# A minibinder against a dipeptidylpeptidase IV N-terminal domain-containing protein

The starting design is an 81-residue minibinder that lays a strand and a helix against its target, a dipeptidylpeptidase IV N-terminal domain-containing protein from an Acidobacteriota bacterium.

Target sequence: MRPWSLPLDGEELRTRRRRRPRLLQHRIAFNRIGPIRTGLFIADADGRNEKSVLPAESLDYNASFSSDGRWIIFTSERAGSADIYWVHPDGSGLERLTSDPAYEDQAALSPDGSTLAFVSTRGSGMADIWLLDLATRGYRNLTNHPSNFRPSWSVPLGVD

Starting design: MSLLEEGAERFGIKLRRRKGGRITLVIPRNPEFALEVRDFLRRVLEELRRKHPNVEVDVIFVDDPDDLDDVIDEWSPEDVE

The binder's third strand pairs with the backbone of target N31 and I33, while its second helix rests against target Y61, E77 and Y103. Binder loops reach toward target N62 and D46. All structures and changes in binding here come from computation, not experiment. Each variant is built on the working design, the best one so far.

## The paired strand and the second helix

The first variant combines R38->I in the second helix, D58->Q in the third strand and D67->V in the third helix. We'd expect it to bind far more weakly than the starting design. Binder R38 originally lies against target Y61 and Y103 and forms a salt bridge with E77. Binder D58 touches target F30 and pairs with R32, while binder D67 has no lasting partner. The variant cannot be placed reliably, so the loss of charge pairing is only a plausible cause.

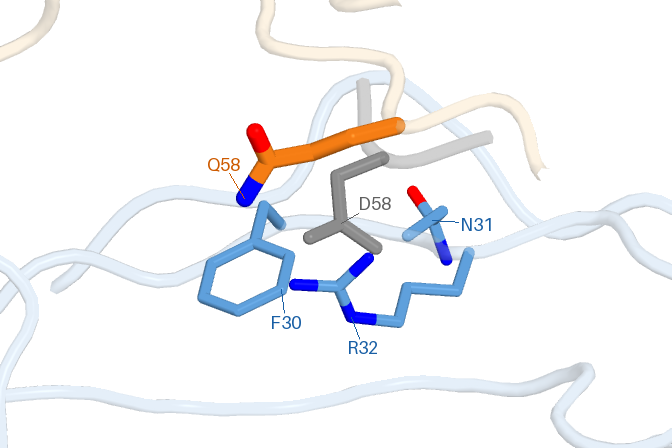
Binder D58->Q near target F30, N31 and R32, with the old side chain gray, the new one orange and target residues blue. Dashes in these pictures mark polar contacts in a single prediction; some don't hold up in repeat predictions, and the text doesn't count them.

The variant with R38->M and the loop mutation V55->P looks like a much worse binder in the prediction. Methionine still meets target Y61 but gives up Y103 and E77. The binder shifts, and its A34 loses a backbone hydrogen bond to target Y103. Position 55 only grazes the target either way, but proline could strain the backbone, so either mutation may be responsible.

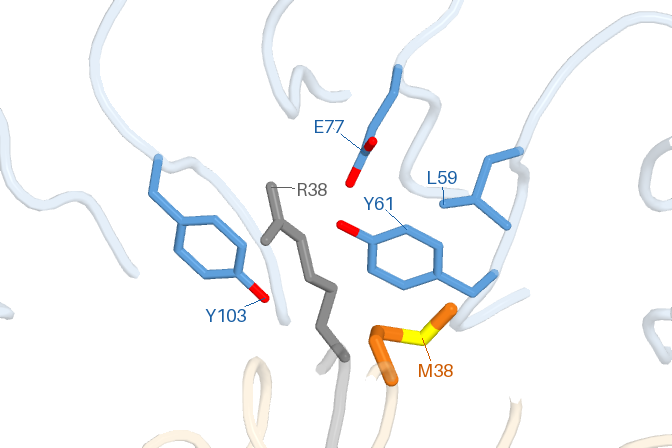
Binder R38->M beside target Y61, E77 and Y103.

Predicted affinity drops sharply for R49->I, in the second helix, together with D58->E. Isoleucine keeps arginine's contact with target P35. The longer glutamate still pairs with target R32 but also approaches target E50, suggesting repulsion between the acids.

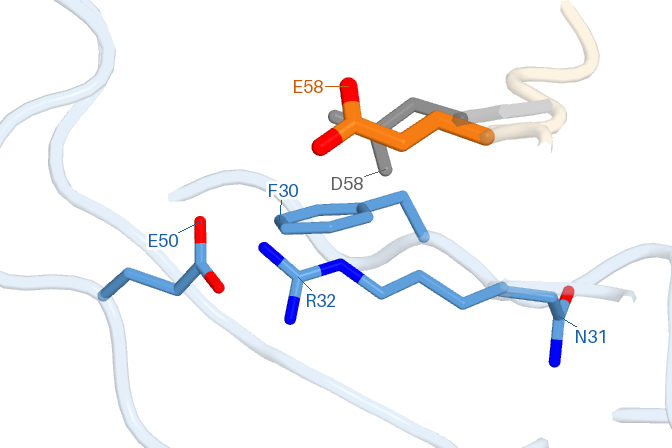
Binder D58->E with target F30, R32 and E50.

## The tail loop and the contacts around the target's tyrosines

With W75->F installed in its tail loop, the binder is predicted to be about equivalent. Tryptophan touches target F30, D46 and G47 and donates a hydrogen bond to the D46 backbone. Phenylalanine has no such donor and settles against target I28 and G47, so that bond appears dispensable. The working design stays unchanged.

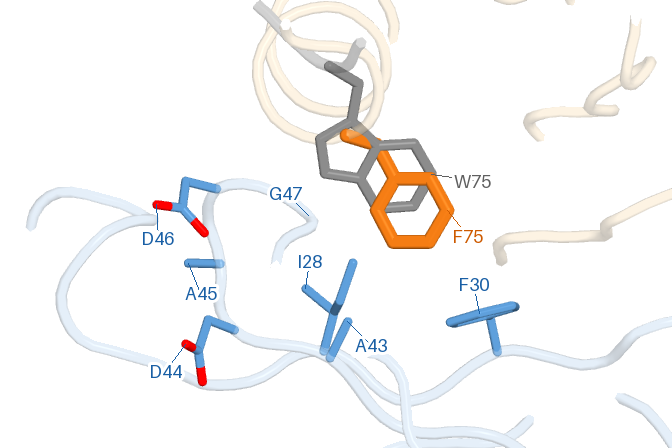
Binder W75->F near target I28, F30, D46 and G47.

For R38->I with D58->Y, we'd expect far weaker binding. Both mutations remove a charge that complements the target, at E77 and R32 respectively. No dependable binding arrangement emerges, and their effects cannot be separated.

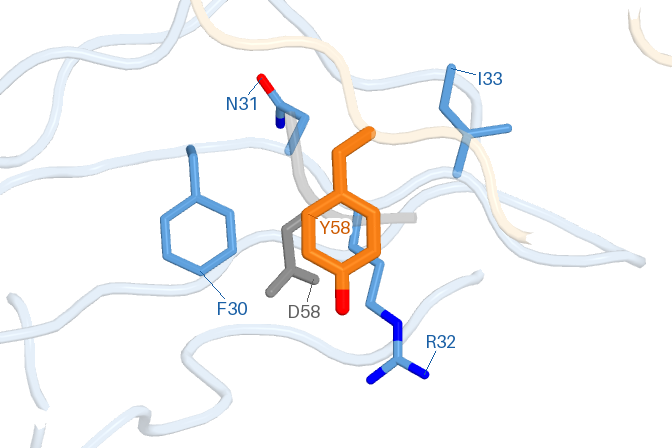
Binder D58->Y along target F30 through I33.

The L35->V variant, altered in the second helix, looks neither better nor worse in the model and is set aside. Both side chains touch target Y103, so a smaller hydrophobic group seems sufficient.

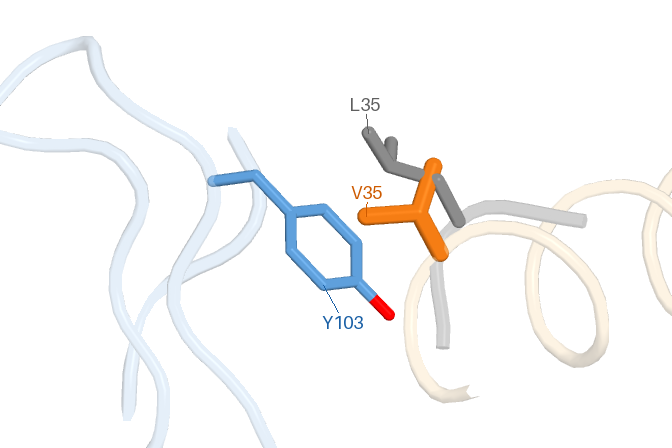
Binder L35->V beside target Y103.

Predicted affinity goes down for the second-helix mutations R38->Q, L41->M and R42->V. Glutamine retains contact with both target tyrosines and hydrogen-bonds to Y61, but binder M41 and V42 find no steady partners, and the binder moves. Binder L41 was only marginally engaged, whereas R38 and R42 both paired with target E77. Losing those salt bridges is therefore a likely cost.

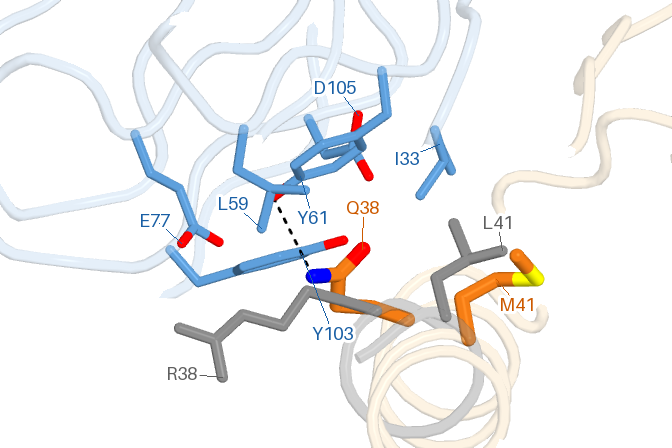
Binder R38->Q and L41->M among target I33, Y61, E77 and Y103.

With F61->V installed in the third strand, the binder is predicted to be inferior. Phenylalanine spans target Y61 and N62, while valine reaches only N62. As the binder repositions, its R29 loses hydrogen bonds to target N62 and the A63 backbone. The large ring may brace this whole region.

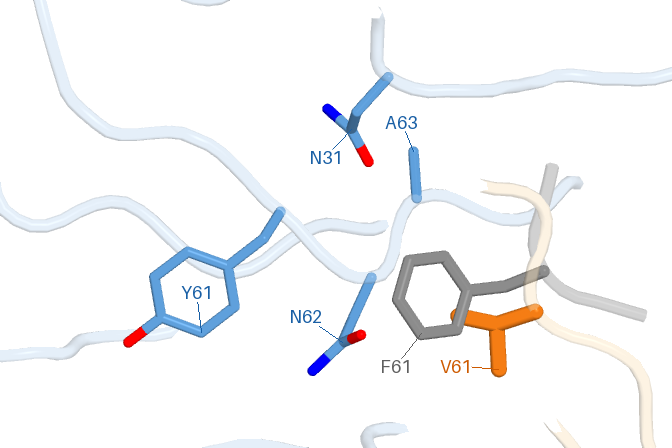
Binder F61->V near target Y61, N62 and A63.

For A34->T, in the second helix, we'd expect binding on par with the working design's. Threonine preserves the backbone bond to target Y103, adds hydrogen bonds to target D105 and Q106, and touches V119. These bring no evident gain, perhaps because polar groups must shed water to form them. The mutation is not kept.

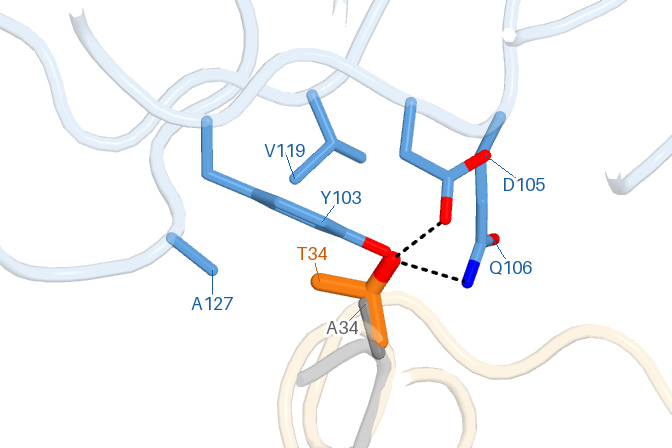
Binder A34->T with target Y103, D105, Q106 and V119.

## The loops and the third strand

The loop variant R29->K with N30->Q looks like a worse binder in the prediction. Arginine's hydrogen bonds to target N62 and A63 give way to a lysine lying against target Q106, and the binder shifts. Position 30 only brushes that glutamine before and after. This suggests that arginine's branched donor group supplies something that charge alone cannot.

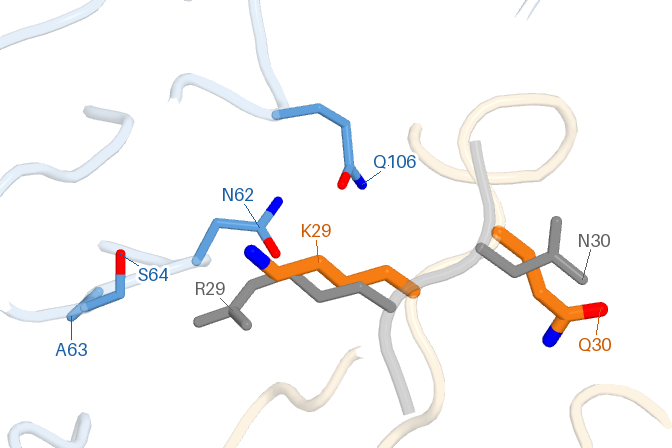
Binder R29->K and N30->Q near target N62, A63 and Q106.

Predicted affinity stays about the same for E56->Q in the third strand. Glutamine remains against target R32 and adds a hydrogen bond to the target's R37 backbone. Negative charge seems optional here, and the working design retains glutamate.

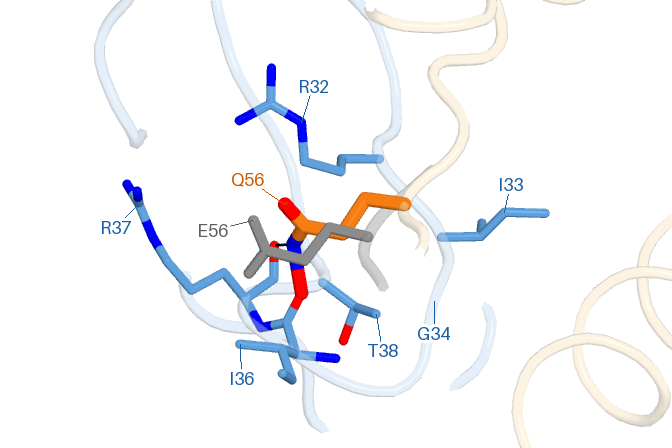
Binder E56->Q beside target R32 and R37.

With L3->I in the first helix and W75->F and V80->L in the tail, the binder is expected to be equivalent, and none is adopted. Positions 3 and 80 make no persistent target contact in either form. Binder F75 merely skims target G47, again suggesting that tryptophan's contacts contribute little.

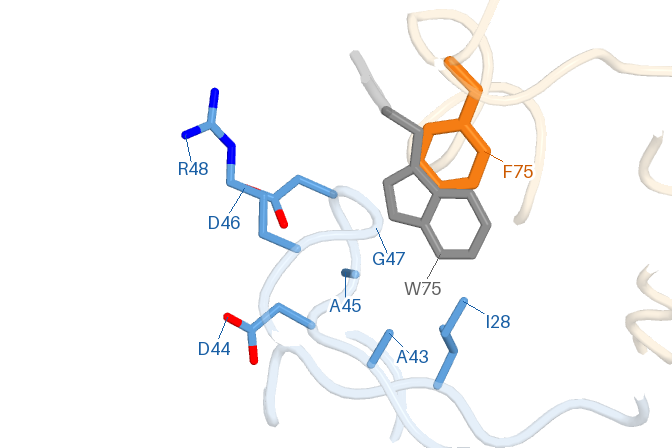
Binder W75->F with target I28, D46 and G47.

For D58->E alone, we'd expect much weaker binding. The salt bridge to target R32 survives, but glutamate nears target E50 and the binder shifts. Packing is lost between binder A34 and target Y103, and between binder E56 and target R32, as it was when R49->I accompanied this mutation. One extra methylene apparently disturbs the fit despite conserving charge.

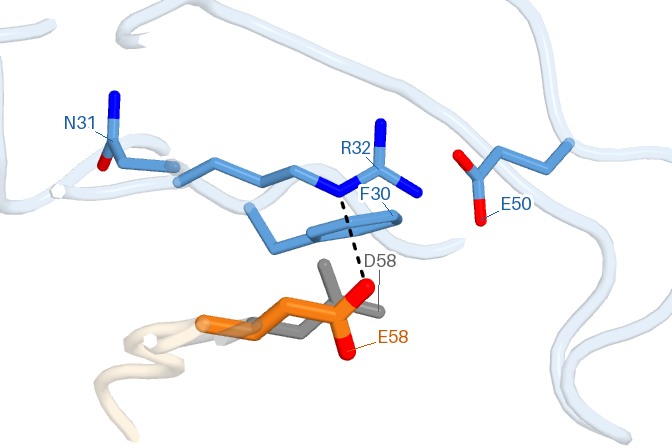
Binder D58->E among target F30, N31, R32 and E50.

The variant combining R29->L, A34->F and F61->L looks far worse in the prediction. It has no trustworthy placement, so contacts cannot explain the result. Possible causes are the loss of arginine's hydrogen bonds, crowding near target Y103 and poorer coverage of target Y61.

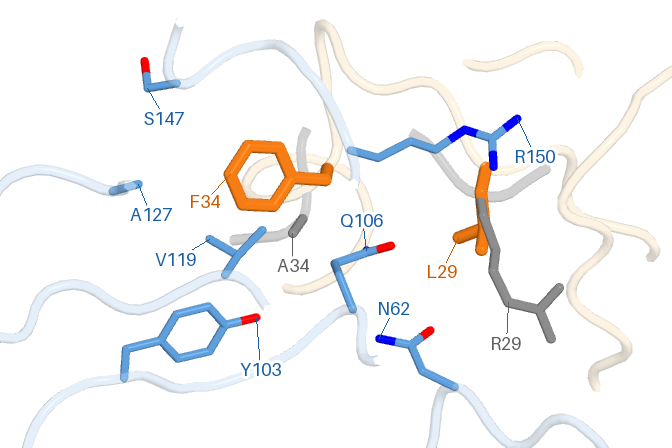
Binder A34->F and R29->L near target N62, Y103 and Q106.

## The surface around target I33 and the interface margins

Predicted affinity goes up for L45->R, in the second helix, with W75->F. Arginine keeps leucine's contact with target I33, plausibly through its hydrocarbon stem, while F75 has no stable contact. The binder resettles, bringing its L48 and E56 against target G34. Since W75->F alone is neutral, L45->R is the likelier contributor, although it is not tested separately. Both enter the working design.

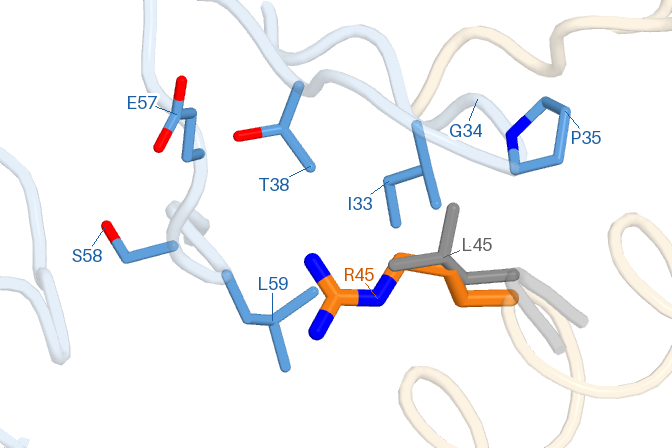
Binder L45->R near target I33, G34, E57 and S58.

With L15->I in the first strand and S76->N and E78->D in the tail, the binder is predicted to be superior to that new working design. None of the old side chains steadily engages the target, and of the new ones only N76 even brushes it, at target D46 and G47. The binder shifts, however, and its F75 now rests on target F30 and G47. The benefit may be indirect and cannot be assigned to one mutation. All three carry forward.

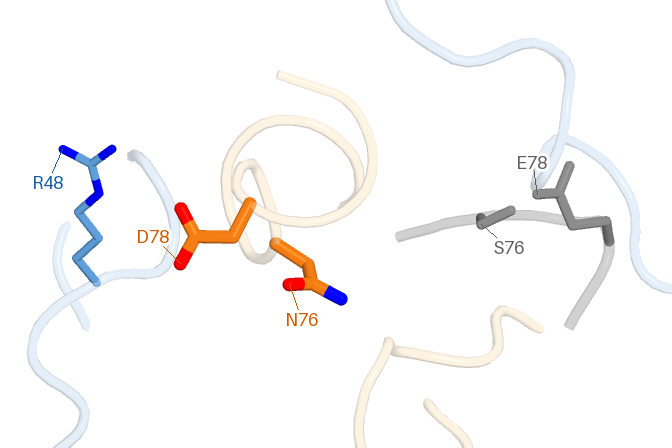
Binder S76->N and E78->D with target R48, the old binder superimposed on the new pose.

For the loop mutation P31->R, we'd expect stronger binding than the updated working design's. Proline at this stage lies against target F149 and R150, whereas arginine contacts target V119 and I129. Elsewhere, binder E56 gains a salt bridge with target R32 and binder F75 a backbone hydrogen bond with target A45, though binder L48 leaves target G34. R31 forms no salt bridge itself, so reach or backbone freedom may matter more than charge. The mutation is kept.

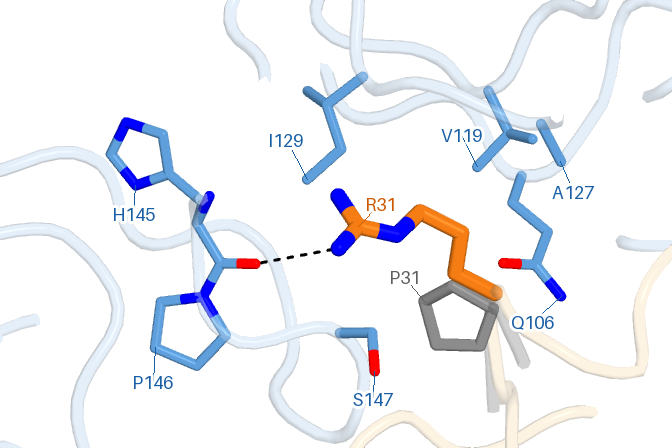
Binder P31->R beside target V119 and I129.

## The interface as a whole

The best design carries L15->I, P31->R, L45->R, W75->F, S76->N and E78->D. It is predicted to bind far better than the starting design, with a confidently modelled interface.

Final design: MSLLEEGAERFGIKIRRRKGGRITLVIPRNREFALEVRDFLRRVREELRRKHPNVEVDVIFVDDPDDLDDVIDEFNPDDVE

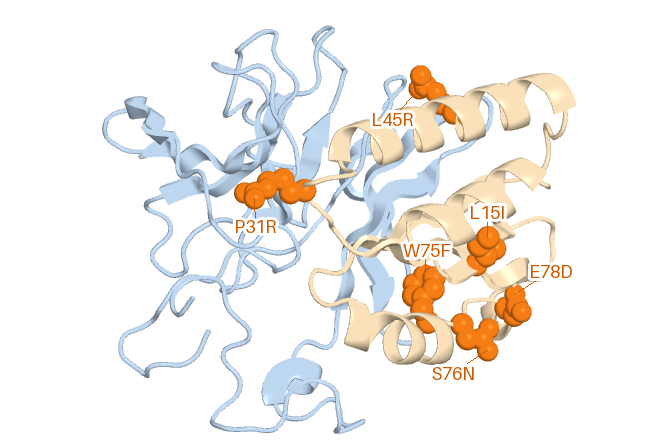
The final complex, with the target pale blue, the binder pale orange and side chains that differ from the start as orange spheres.

The predictions favor a binder whose V57 and V59 pair with the backbone of target I33 and N31. On that strand, they favor a short acid at 58 facing target R32, and a large ring at 61 covering target Y61 and N62. Combined mutations also suggest keeping arginines at binder 38 and 42 for target E77, and at 29 for target N62 and A63.

Around this core, arginine is favored at binder 31 and probably at 45, each lying against hydrophobic target residues. Binder positions 34, 35, 56 and 75 tolerate modest substitutions, and extra hydrogen bonds there need not improve predicted binding. The clearest changes to avoid are lengthening the binder's D58 and shrinking its F61. Replacing R29 or removing the helix's charges opposite target E77 also appears risky.